A methionine at the end of a helix, surrounded by binder side chains, is the most distinctive residue of this site. The target is subunit D of a putative bacterial 1,2-phenylacetyl-CoA epoxidase, or possibly one domain of it, and its partner is a helical minibinder of 67 residues. Every structure and binding effect described here is computed, and none has been measured.

Target sequence: MNQKHDESDQDPAASSKLTREDMLDVLRNVIDPDLQMNIVDLGLVYEVEHLDDGRVAVKMTLTTPHCPYGPALIAEVKAMLMMVRGVAGVQVDLVWDPPWGTDRLTEEGRLALGLDI

Starting binder: DEEESEEEIEKMYIKAAKIVKEMIEEEGLTAEEVIEEAEEKADNKEYAAAYKFAKRNKKFLKKLAER

That methionine is target M83. The binder's first helix runs along the target from P71 to M83, while its third and fourth helices approach target M80 and M83. Target E76 and K78 add charges to this largely nonpolar surface. All swaps are in the binder, and each variant is compared with the template, meaning the best design so far.

Does swapping F to L at position 60 make the binder bind better?

Prediction: No, binding stays about the same, and the template keeps F60. This fourth-helix ring rests against target V26, N29, M80 and M83. The smaller leucine reaches only N29 and M83, but binder L61 now meets target M83, which may compensate.

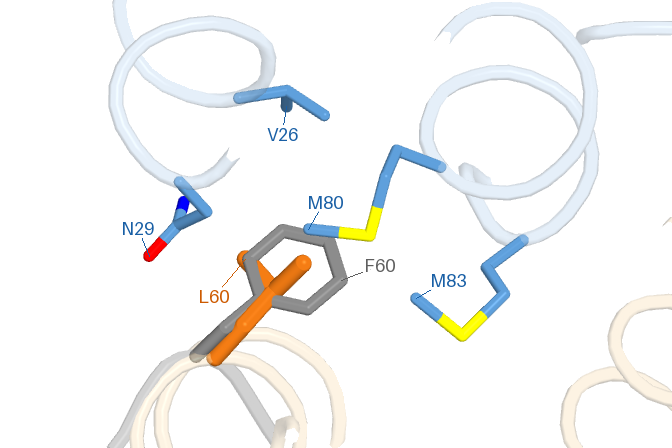
F to L at position 60, with the old side chain gray, the new one orange, and target V26, N29, M80 and M83 blue. Dashes in these pictures mark polar contacts in a single prediction; the text follows the consensus of the predictions, so the two can differ.

Would you expect N to H at position 57 to loosen the binder's hold?

Prediction: No, it tightens the hold, and this variant becomes the template. Both residues lean on target M80 from a binder loop, but histidine adds a hydrogen bond to target E76. Its ring probably brings a donor within reach of the carboxylate while still covering the methionine.

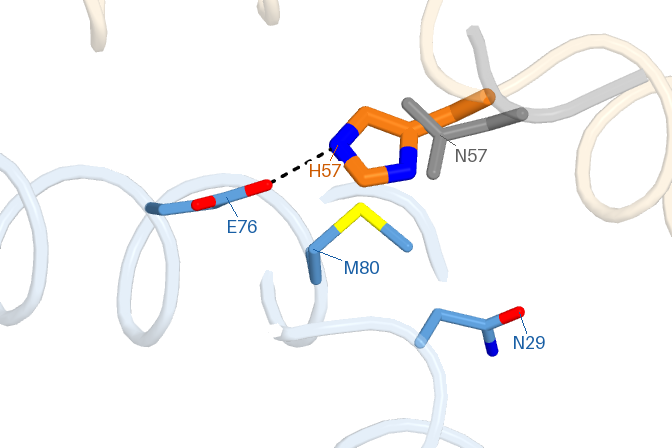
N to H at position 57, beside target N29, E76 and M80.

True or false: V to K at position 20 would cost the binder some binding?

Prediction: True, a great deal is lost, so V20 stays. This first-helix valine sits against target M83, whereas the lysine variant cannot be placed reliably on the target. A likely reason is the cost of putting a charge into a nonpolar contact, where it must shed water.

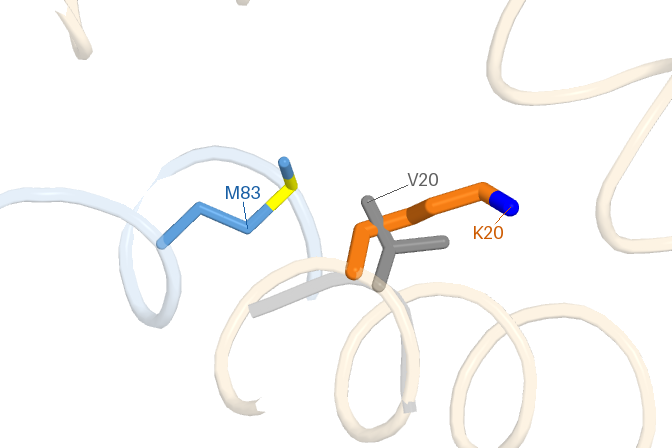
V to K at position 20, with target M83.

Is the variant with F to L at position 53 an improvement on the template?

Prediction: Yes, an improvement, and it is carried forward. This third-helix position trades target M80 for A79 while keeping M83. Elsewhere, binder K21 gains hydrogen bonds to the backbone of target V84 and V87, binder L61 meets target M83, and binder I14 loses target A79 and M82. The smaller side chain seems to let the whole binder settle differently.

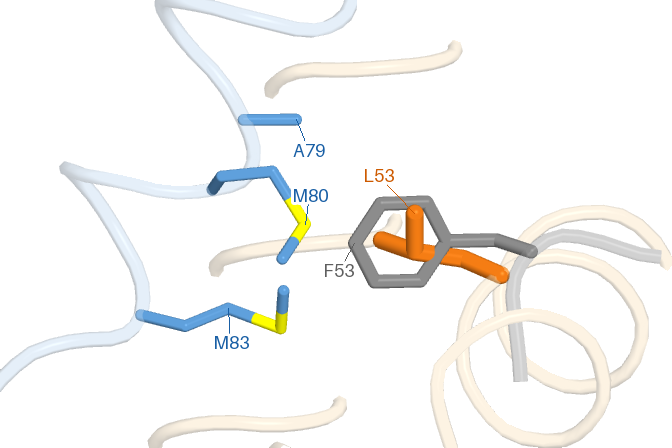
F to L at position 53, facing target A79, M80 and M83.

Does H to V at position 57 help or hurt?

Prediction: It hurts badly, and H57 is kept. Histidine touches target N29 and M80 and hydrogen-bonds to E76; valine retains only M80. Binder K21 also loses its bond to the target M82 backbone, and binder L61 and L64 part from target M83 and V84, respectively. As with the earlier asparagine, the missing E76 bond is a plausible cause.

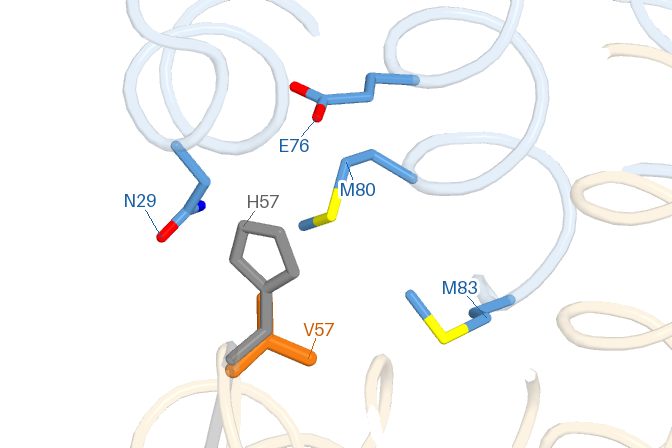
H to V at position 57, near target N29, E76, M80 and M83.

Does V to M at position 20 give better binding?

Prediction: No, binding is about the same, and the template stands. Methionine preserves the contact with target M83, although binder L53 and L61 lose theirs. A longer nonpolar chain is tolerated, which suggests that lysine's difficulty lies more in charge than in length.

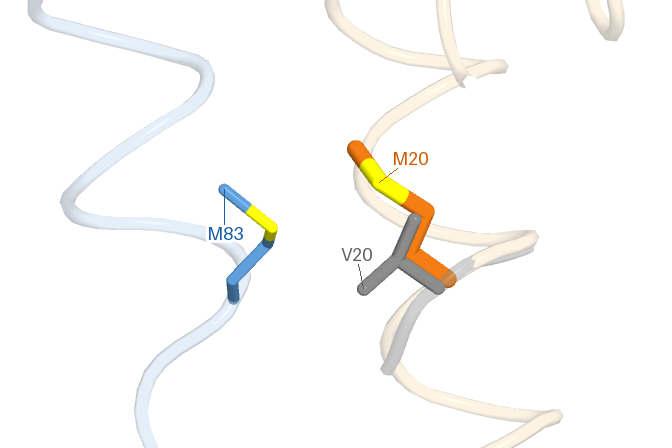
V to M at position 20, next to target M83.

Would you expect L to N at position 53 to loosen the hold?

Prediction: Yes, it loosens, so L53 remains. Leucine fits against target A79 and M83, while asparagine only grazes M80 and M83, probably because a polar amide suits this greasy patch poorly. Binder Y13 loses target A79 and binder L64 loses target V84, though binder E25 gains a salt bridge to target R85.

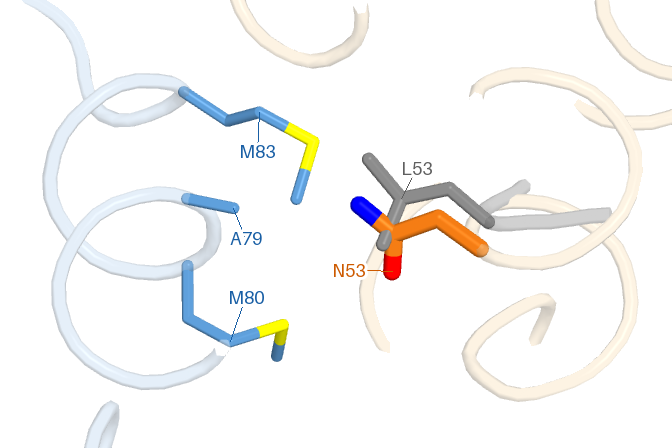
L to N at position 53, with target A79, M80 and M83.

True or false: E to D at position 25 would sacrifice some binding?

Prediction: False; binding is retained at about the same level, and E25 stays. The first-helix glutamate lies against target R85, and the shorter aspartate forms a salt bridge with it. The pairing may add little because water competes for both charges.

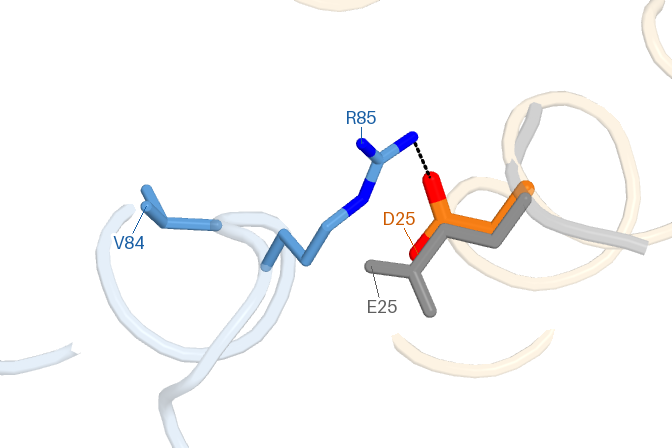
E to D at position 25, beside target V84 and R85.

Does combining E to H at position 3, A to G at position 17 and K to R at position 21 improve on the template?

Prediction: Yes, and all three swaps enter the template. Loop position 3 has no lasting target contact either way. In the first helix, alanine's contact with target A79 gives way to glycine's faint brush with A79, M82 and M83. Arginine repeats lysine's backbone bonds to target M82, V84 and V87. Binder I14 regains target M82, while binder L61 and L64 lose target M83 and V84, respectively. These contacts do not explain the gain or single out a swap.

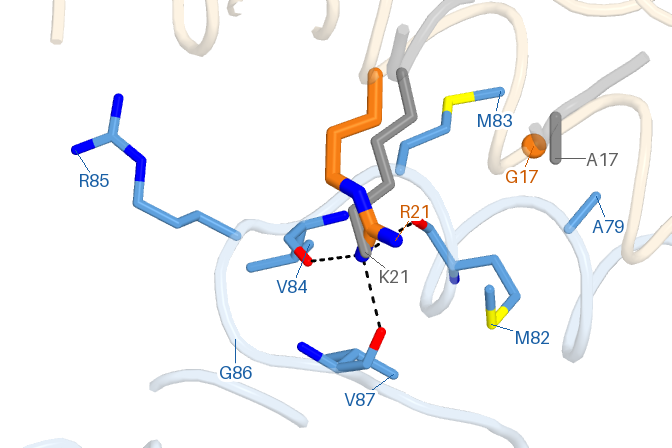
K to R at position 21 and A to G at position 17, with target A79 and M82 through V87.

Taken together, do I to M at position 14, R to K at position 21, L to V at position 53 and R to Q at position 67 help or hurt?

Prediction: They help, giving a new template. First-helix M14 keeps target K78 and M82 and extends to V90. Binder K21 bonds to the backbone of target M82 and V87 but drops V84. Binder V53 still covers target A79 and M83, binder L61 regains target M83, and position 67 stays free of steady contact. Methionine's reach may contribute, but no swap is isolated.

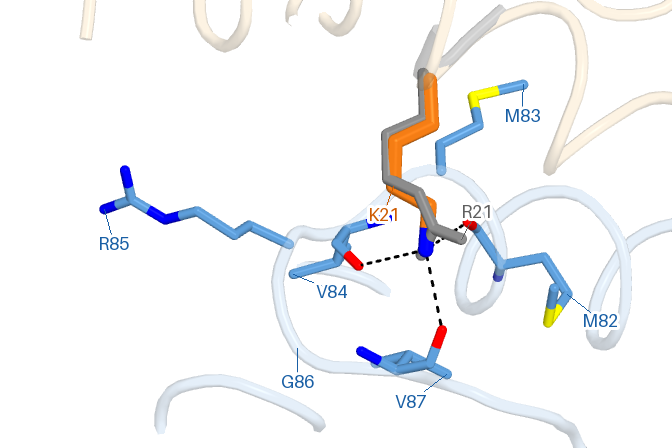
R to K at position 21, alongside target M82 through V87.

Does the binder bind better with E to G at position 6, E to I at position 10, G to N at position 17 and K to L at position 21?

Prediction: No, it binds far worse and is set aside, with no trustworthy bound arrangement. In the template, binder E6 touches target P71, binder E10 pairs with target K78, and binder K21 bonds to the target backbone. Isoleucine and leucine cannot supply those polar links. Glycine may also weaken the helix, and asparagine may crowd position 17.

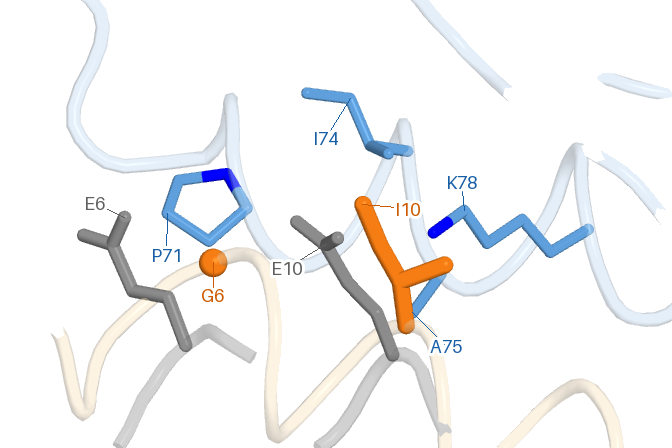
E to I at position 10 and E to G at position 6, overlaid on the template's pose near target P71, I74, A75 and K78.

Would you expect E to P at position 6 to loosen the binder's grip?

Prediction: No, the grip is essentially unchanged, and E6 is kept. Both residues contact target P71. Proline often disrupts helices, but it is probably tolerated this close to the start of one.

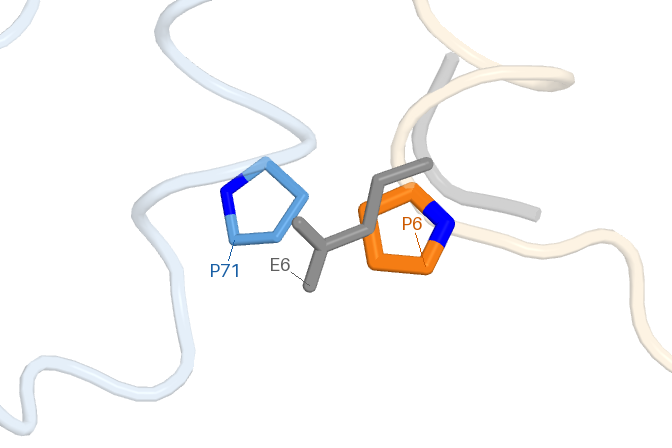
E to P at position 6, with target P71.

True or false: K to R at position 21, R to Y at position 56 and L to F at position 64 would together cost binding?

Prediction: True, some binding is lost, and the template stands. Third-helix R56 forms a salt bridge with target E76, whereas tyrosine only skims I31 and E76. Binder R21 adds target V84, binder F64 keeps target M83, and binder E25 pairs with target R85. The lost salt bridge is the likeliest cause, though it is not tested alone.

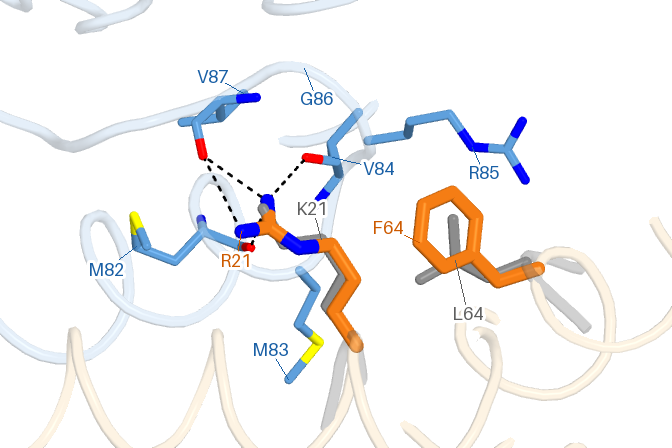
K to R at position 21 and L to F at position 64, near target M82 through V87.

Is E to I at position 6 an advance on the template?

Prediction: No, the two are roughly equal, so E6 remains. Isoleucine keeps the contact with target P71, and binder E25 gains a salt bridge to target R85. With glutamate, proline and isoleucine faring alike, position 6 appears undemanding.

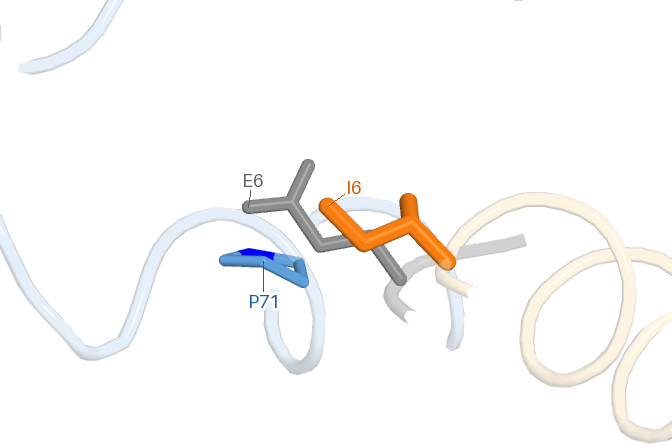
E to I at position 6, beside target P71.

Does the combination of E to M at position 6, M to A at position 14 and E to Y at position 25 help or hurt?

Prediction: Neither, and the template is unchanged. Positions 6 and 25 still meet target P71 and R85, respectively. Alanine loses target V90 and scarcely reaches K78 and M82. Either binder M14 matters less than its contacts suggest, or the other swaps offset its removal.

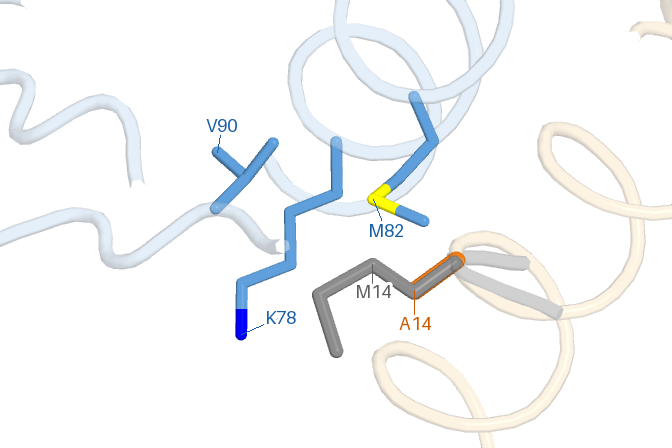
M to A at position 14, facing target K78, M82 and V90.

Does binding improve with V to H at position 20, H to R at position 57, L to I at position 61 and L to I at position 64?

Prediction: No, it falls sharply, and the variant is dropped without a dependable model of its complex. Binder V20, L61 and L64 all surround target M83 in the template, while binder H57 bonds to target E76. A polar ring and altered branching may disturb that nonpolar cluster, and arginine may not fit histidine's place.

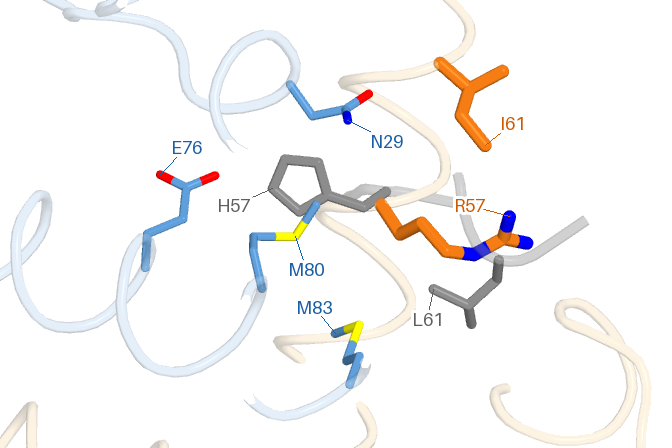
H to R at position 57 and L to I at position 61, overlaid on the template's pose with target N29, E76, M80 and M83.

Would you expect Y to A at position 13, H to R at position 57 and L to M at position 64 to loosen the hold?

Prediction: Yes, greatly; the variant's placement is uncertain, and the template stays. Alanine removes the first-helix ring that covers target A75 and A79, and methionine replaces a leucine touching target M83. Arginine at position 57 is shared with the previous variant, which makes it a suspect without proving it responsible.

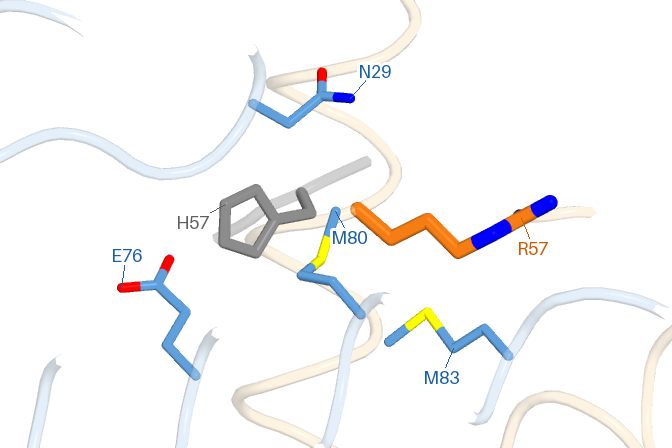
H to R at position 57, laid onto the template's pose near target N29, E76, M80 and M83.

True or false: V to I at position 20 would cost some binding?

Prediction: False; binding holds about level, and V20 is kept. Isoleucine meets target M83 as valine and methionine do, supporting the idea that nonpolar character matters more here than exact size.

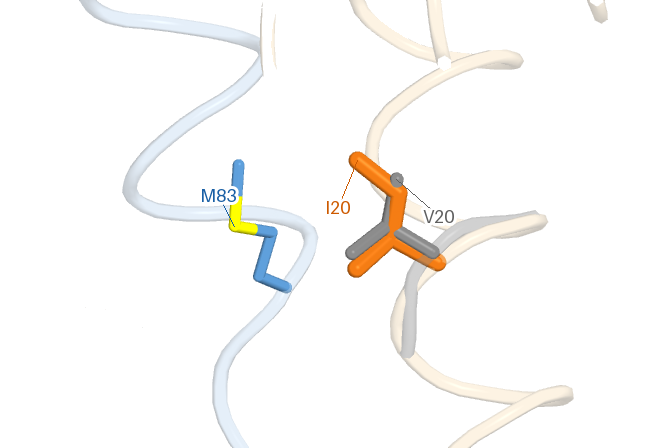
V to I at position 20, with target M83.

Is a variant with E to Y at position 10, K to W at position 21, R to L at position 56 and H to N at position 57 an improvement?

Prediction: No, it is a large step backward, with no reliable bound structure, and is discarded. The swaps replace the binder's salt-bridge partners for target K78 and E76, its donor to the target M82 and V87 backbone, and its histidine bonded to target E76. Losing these together probably explains the result, though their shares are unknown.

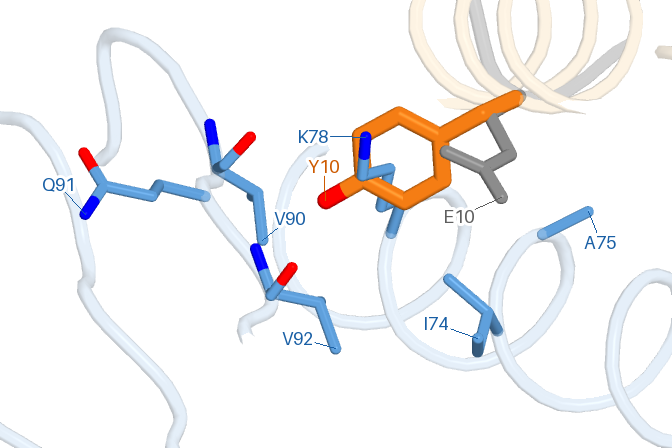
E to Y at position 10, laid onto the template's pose near target I74, A75, K78 and V90.

The best design overall is the last template, which is predicted to bind far better than the start. It carries E to H at position 3, I to M at position 14, A to G at position 17, F to V at position 53, N to H at position 57 and R to Q at position 67.

Final binder: DEHESEEEIEKMYMKAGKIVKEMIEEEGLTAEEVIEEAEEKADNKEYAAAYKVAKRHKKFLKKLAEQ

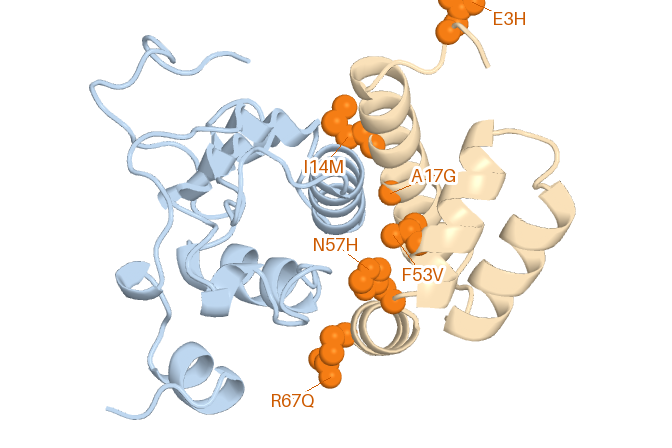
The final complex, with the target pale blue, the binder pale orange and side chains that differ from the start as orange spheres.

The predictions favor a nonpolar cradle for target M83, built from binder positions 20, 53, 60, 61 and 64. Position 20 accepts valine, isoleucine or methionine, and position 60 phenylalanine or leucine. Position 53 prefers leucine to phenylalanine or asparagine, and holds valine in the best design. Binder Y13 and M14 extend the nonpolar contact beside a small residue at position 17, though none of these is tested alone.

Around that core, the predictions favor histidine at position 57, bonded to target E76. Combined swaps also point, less certainly, to binder R56 opposite target E76, binder E10 opposite target K78, and lysine or arginine at position 21 for the target backbone. Positions 6 and 25 appear permissive. The changes to avoid are charged or polar side chains at positions 20 and 53, replacement of binder H57, and removal of several polar links at once.